Client: The target is a plasmid stabilization system protein from Xanthobacteraceae.

Its sequence is: MGVSLKVTFRPRAAEDLERLYIFIRDAADAGPDIAIRFVLSIQEQCARLADMPERAPLRPEVGEDVRVLSMKRRISIAYRVRRTEVEILGIFYRGQVLDLDPPGEK

The starting binder is: MSLKEIVEYTKREVEQAKRNLKRAKKVFKEAGGKNAEKLRDRVEWAEIDLAFANINLEKAEEALKAAQ

Backbone model:
Amino acid sequence: MGVSLKVTFRPRAAEDLERLYIFIRDAADAGPDIAIRFVLSIQEQCARLADMPERAPLRPEVGEDVRVLSMKRRISIAYRVRRTEVEILGIFYRGQVLDLDPPGEK
Amino acid sequence: MSLKEIVEYTKREVEQAKRNLKRAKKVFKEAGGKNAEKLRDRVEWAEIDLAFANINLEKAEEALKAAQ
Repeated sequence: MGVSLKVTFRPRAAEDLERLYIFIRDAADAGPDIAIRFVLSIQEQCARLADMPERAPLRPEVGEDVRVLSMKRRISIAYRVRRTEVEILGIFYRGQVLDLDPPGEK
Repeated sequence: MSLKEIVEYTKREVEQAKRNLKRAKKVFKEAGGKNAEKLRDRVEWAEIDLAFANINLEKAEEALKAAQ
């Protein structure tokens, strides 16, 4: 096995996870046990990118050098491969707009 | 697709998610512990799907209301 990259979460991606956790935790048909398992599964998928950082295709419509990993056909994980790290940019549920740079920003 | 059509689409998605959740729960209950982890996983993902279908409908309804 070659050198594993460090996986880091940008503030936006950490906020995405927190929002997803809270939303599922508070959903009538879900709750905290489902919410924590959901978040942990996403974090595990992100961690696996350390060993195979280029497994997901480039998605230039989302951003320059941005790749999007699909998980269970429900979750999209936007990330970028840097020299020494995989940078997690955002985490989205199916039907959400993949918007890493809100209108009016670069 | 018009905003009205989007609302109708998301309503159908909510109803489909409700049916899927009900079916998943029934299969899990009727299995009597057989394949419990896999079947519970299906129920949990169906619950998550319904939660997001409901928010998508809420957003679609808000968009339509804002356009009127």

Consultant: Every structure and every verdict on binding here comes from prediction, not measurement.

Client: The first candidate combines A51I and F52Y. Binder Ala51 grazes target Phe23, Ile24 and Ala27, while binder Phe52 rests against target Leu20, Phe23, Ile24 and Tyr93. What happens to affinity?

Consultant: Predicted affinity falls, so the start remains the running best. No reliable pose emerges. The larger side chains may crowd this patch, but neither can be blamed alone.

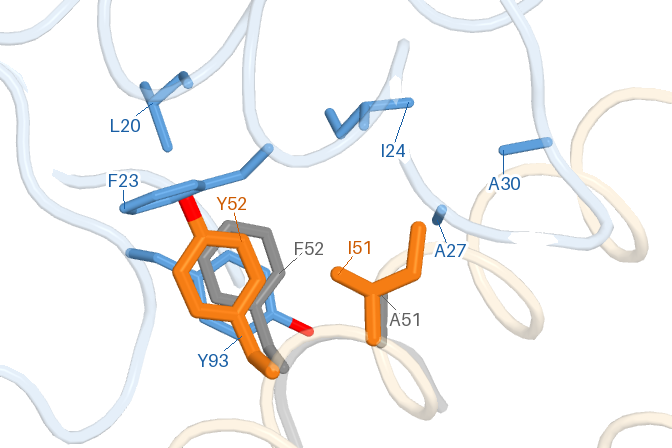
A51I and F52Y near target Leu20, Phe23, Ile24, Ala27 and Tyr93, with old side chains gray, new ones orange and target residues blue. These views use one predicted model apiece and draw its polar contacts as dashes; the discussion ignores those that don't recur across predictions.

Client: Binder Asp49 forms a salt bridge with target Arg74 and a hydrogen bond with target Tyr93. Is D49N harmful or helpful?

Consultant: Harmful, the prediction suggests, and the binder's placement becomes uncertain. Asparagine is similar in size but neutral, so the missing charge probably matters.

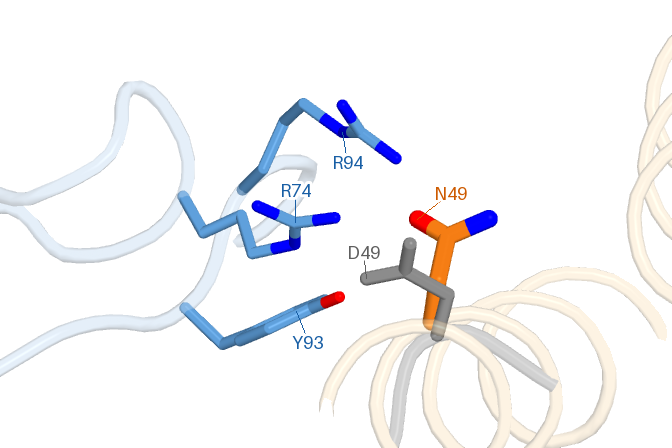
D49N laid onto the earlier pose, beside target Arg74, Tyr93 and Arg94.

Client: Binder Glu44 touches target Ile34 and pairs with target Arg37. How does the E44M candidate bind compared with the running best?

Consultant: It is predicted to bind more tightly and becomes the running best. Met44 lies against target Ile34, Arg37 and Phe38, a largely nonpolar surface that plausibly suits its flexible, oily chain. Binder Asp41 takes over the salt bridge to Arg37, though binder Phe52 loses touch with target Ile24.

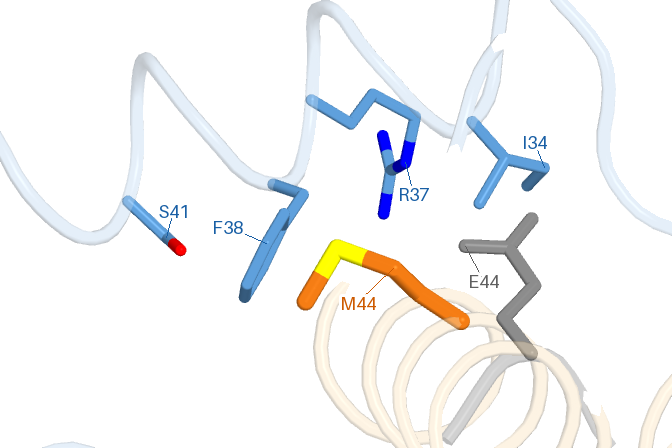
E44M beside target Ile34, Arg37 and Phe38.

Client: M44R replaces that methionine on target Ile34, Arg37 and Phe38. Is binding better, or not?

Consultant: No, it's predicted to be worse, so Met44 stays. In a shifted pose, Arg44 touches target Ala30 and Ile34 and hydrogen-bonds to the backbone of target Asp29. Binder Asp41 loses its salt bridge, and binder Trp45 leaves target Met71 and Lys72. Repulsion from target Arg37 may drive the shift.

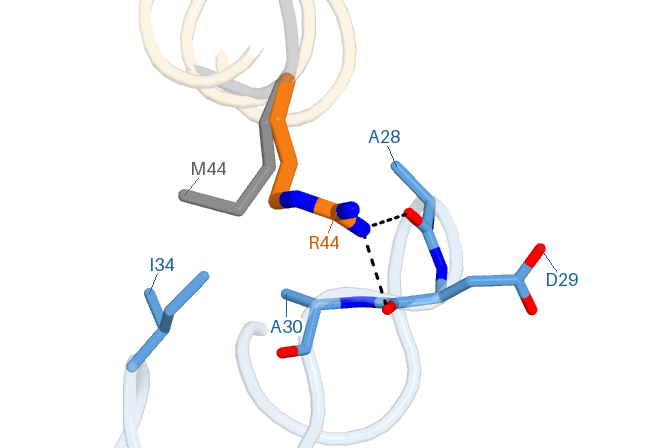
M44R, with the old binder laid onto the new pose, near target Asp29, Ala30 and Ile34.

Client: Binder Ile48 nestles against target Ile24 and Phe38. What does I48A do to affinity?

Consultant: Computed affinity falls, and there is no dependable pose. Alanine is probably too short to fill the space between those hydrophobic residues.

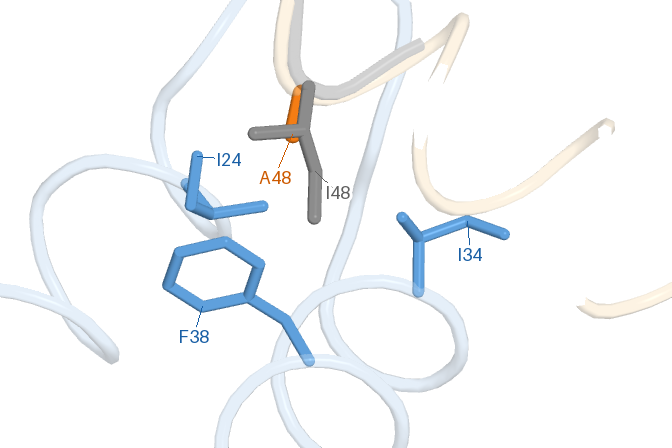
I48A among target Ile24, Ile34 and Phe38.

Client: In the running best, Phe52 contacts target Phe23 and Tyr93. Does F52V help or harm?

Consultant: It apparently does great harm to predicted binding, leaving no trustworthy pose. Short, branched valine likely cannot span the two aromatic neighbors as a ring does.

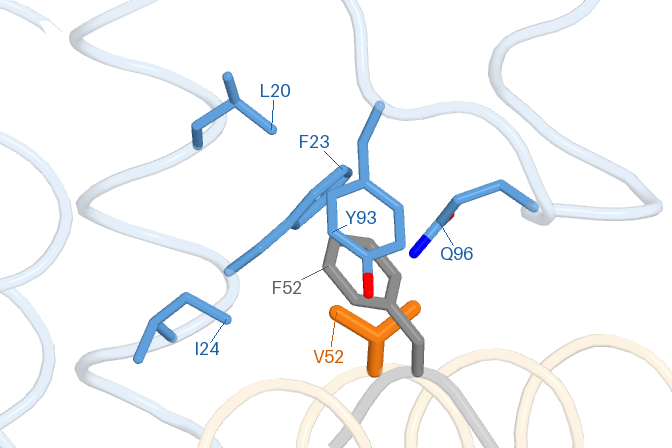
F52V near target Leu20, Phe23, Ile24 and Tyr93.

Client: Binder Asp49 still leans on target Arg74 and pairs with its charge. Describe how the D49T candidate compares with the running best.

Consultant: It is expected to bind far more weakly, and its position is unresolved. Threonine, like asparagine, can form hydrogen bonds but is uncharged, which again points to a need for the carboxylate.

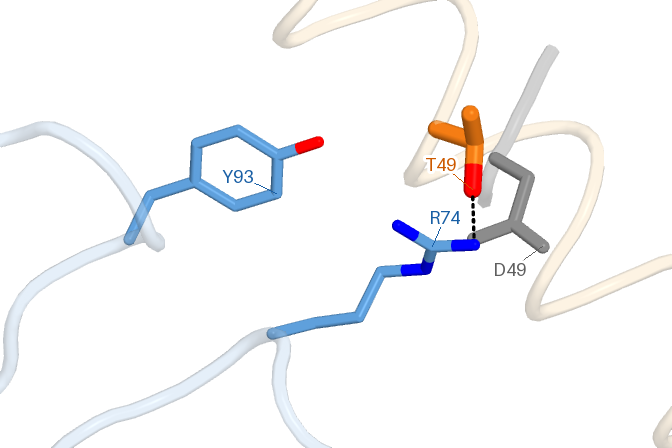
D49T beside target Arg74 and Tyr93.

Client: F52L puts leucine where the binder's ring meets target Phe23 and Tyr93. Is binding better afterward?

Consultant: No, modelled binding is worse. Leu52 touches target Ile24 instead. Binder Ile48 trades target Ile24 for Ile34, and binder Ala51 loses target Phe23. Taken with valine, this suggests that hydrophobicity cannot replace the ring's reach and flat shape.

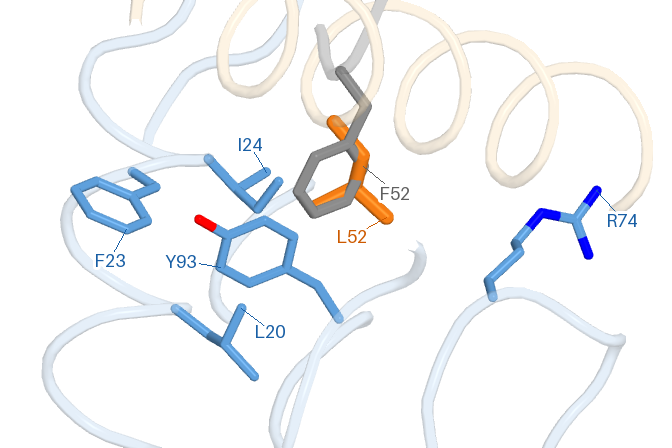
F52L among target Phe23, Ile24 and Tyr93.

Client: Binder Asp41 holds the salt bridge to target Arg37. What happens to affinity with D41L?

Consultant: Predicted affinity falls sharply, with no convincing pose. Leucine cannot pair with arginine, and that pairing may be especially valuable now that binder Glu44 is gone.

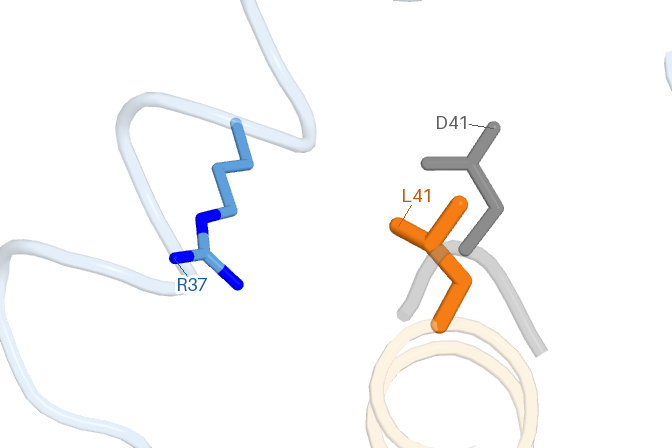
D41L beside target Arg37.

Client: Binder Ala51 sits against target Phe23. Is A51L harmful or helpful?

Consultant: Harmful, going by the prediction, even though Leu51 reaches target Phe23, Ile24 and Ala27. The contacts don't explain the loss; perhaps the bulk fits awkwardly in a narrow gap.

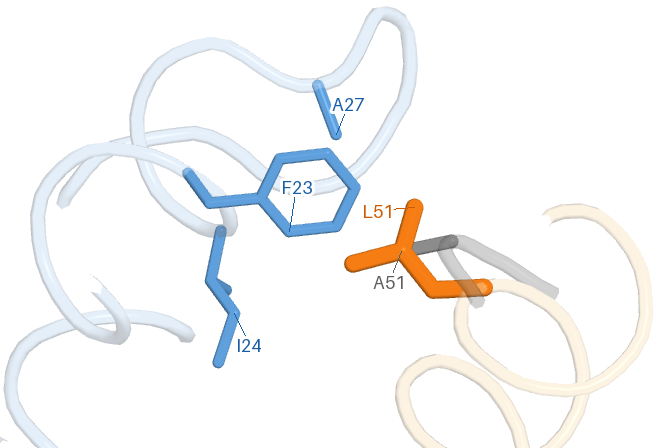
A51L facing target Phe23, Ile24 and Ala27.

Client: Binder Glu47 lies against target Ile34. How does the E47S candidate compare with the running best?

Consultant: It is predicted to bind far more tightly, so E47S joins E44M in the running best. Ser47 keeps Ile34, adds target Ala30 and hydrogen-bonds to the backbone of target Asp29, a residue binder Leu21 now touches too. A small, neutral side chain probably lets this acidic loop settle closer.

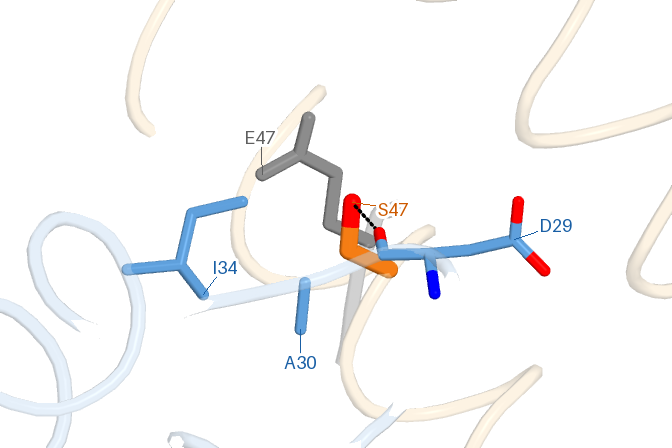
E47S beside target Asp29, Ala30 and Ile34.

Client: S47A changes that serine on target Asp29, Ala30 and Ile34, and F52Y changes the ring on target Phe23 and Tyr93. Is binding better with both mutations, or not?

Consultant: No, it's computed to be far worse. Ala47 keeps its packing but loses the hydrogen bond, while Tyr52 keeps Tyr93 but loses Phe23. Either loss could matter, and the pair cannot separate them.

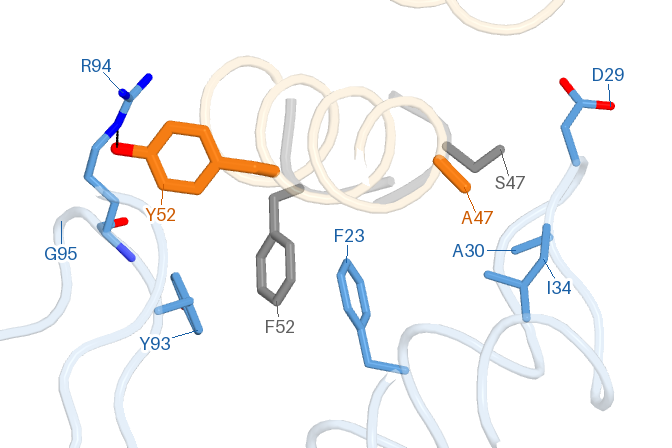
S47A and F52Y near target Phe23, Asp29, Ala30, Ile34 and Tyr93.

Client: Binder Arg40 touches target Arg37 despite their like charges, and binder Ile55 touches target Phe23. What happens to affinity when R40K and I55L come together?

Consultant: Predicted affinity rises, and both are carried forward. Each keeps its partner, and the like charges remain close. Binder Glu37 gains a backbone hydrogen bond with target Arg37, while binder Ser47 loses target Ile34. A subtly better fit is possible, but neither mutation can take the credit alone.

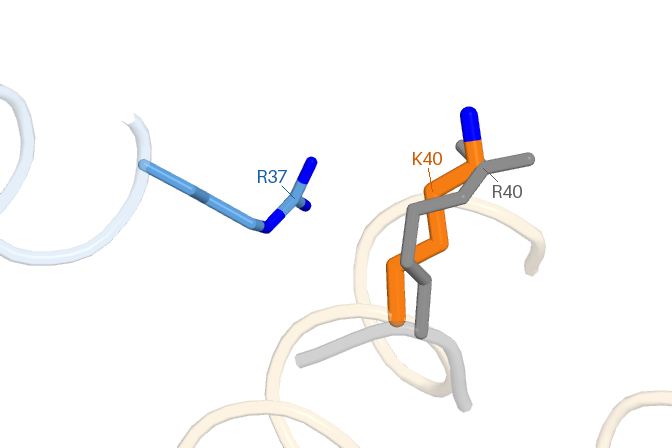
R40K beside target Arg37.

Client: Binder Leu50 rests on target Asp29. Is L50A helpful or harmful?

Consultant: Neither, apparently: predicted binding is about the same, and Leu50 stays. Ala50 still touches Asp29, binder Asn54 gains a hydrogen bond to it, and binder Ser47 regains target Ile34. Leucine's bulk seems dispensable here.

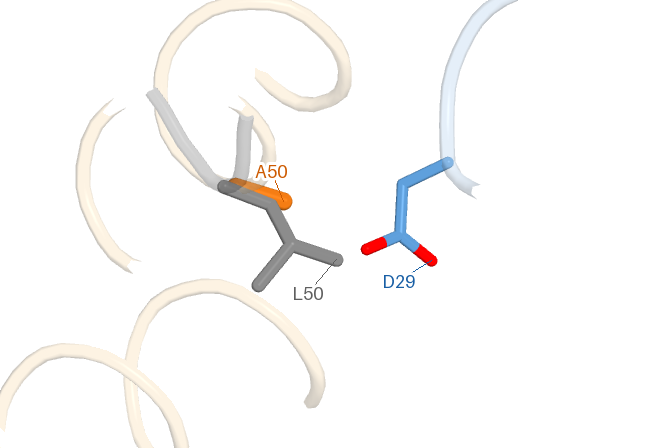
L50A beside target Asp29.

Client: In the running best, Asn54 has no consistent partner on the target. How does the N54Q candidate bind by comparison?

Consultant: It is expected to bind about as well, so Asn54 is kept. Gln54 only brushes target Asp29, probably too lightly to matter.

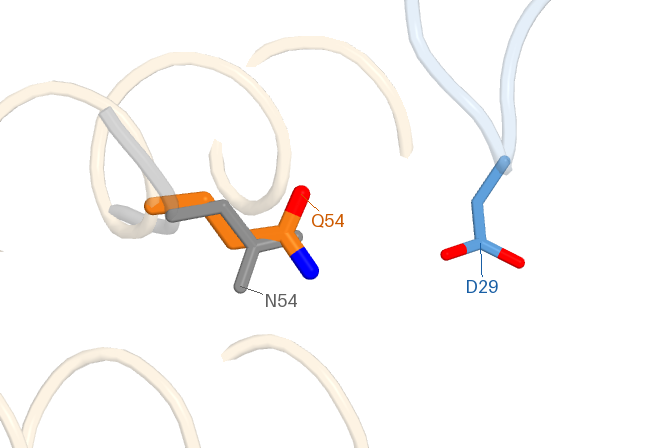
N54Q near target Asp29.

Client: I48E puts a charge where binder Ile48 meets target Ile24 and Phe38. Is binding better, or not?

Consultant: No, it's predicted to be far worse. Glu48 keeps only Phe38 and the binder shifts, pulling its Trp45 off target Phe38, Met71 and Lys72. Binder Leu50, Phe52 and Leu55 pick up target Ala28, Arg74 and Tyr93 respectively, without making up the loss. The likely cause is the cost of burying a charge in a hydrophobic patch.

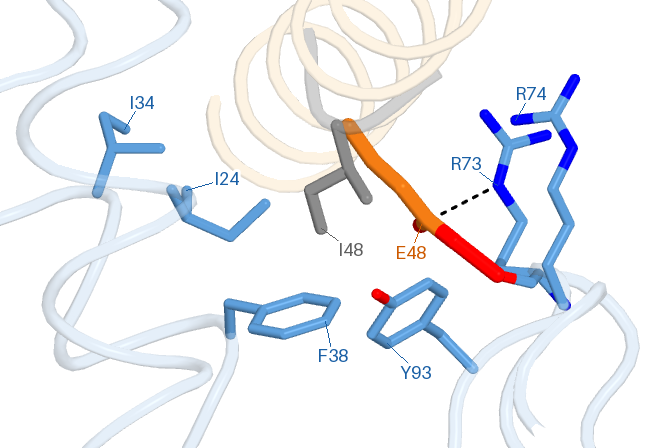
I48E near target Ile24, Ile34, Phe38, Arg74 and Tyr93.

Client: Which candidate is best overall?

Consultant: The one carrying R40K, E44M, E47S and I55L. It is predicted to bind far better than the start, with a confidently modelled interface.

Its sequence is: MSLKEIVEYTKREVEQAKRNLKRAKKVFKEAGGKNAEKLKDRVMWASIDLAFANLNLEKAEEALKAAQ

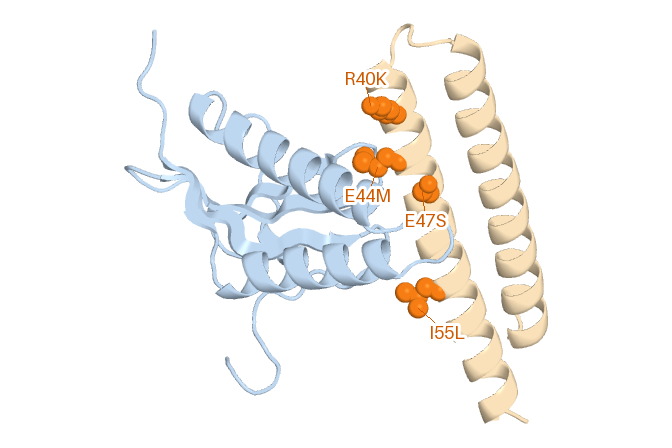
The final complex, with the target pale blue, the binder pale orange and side chains that differ from the start as orange spheres.

Client: What does this target want from a binder?

Consultant: The predictions favor a hydrophobic stripe along the binder's second helix: Met44 on target Ile34 and Phe38, Ile48 on target Ile24 and Phe38, and aromatic Phe52 on target Leu20, Phe23 and Tyr93. The binder's small Ala51 and aliphatic Leu55 also meet Phe23. Its Trp45 spans target Phe38, Met71, Lys72, Arg74 and Ile75, though no mutation tests it.

Around that stripe, they favor acids at binder positions 41 and 49, the first facing target Arg37 and the second target Arg74 and Arg94, plus a small hydrogen-bonding serine at 47 for the backbone of target Asp29. Binder positions 50 and 54 appear more forgiving.

On the binder, they argue against neutralizing either acid, putting charge at 44 or 48, shrinking 48, enlarging 51, or trading the ring at 52 for an aliphatic chain.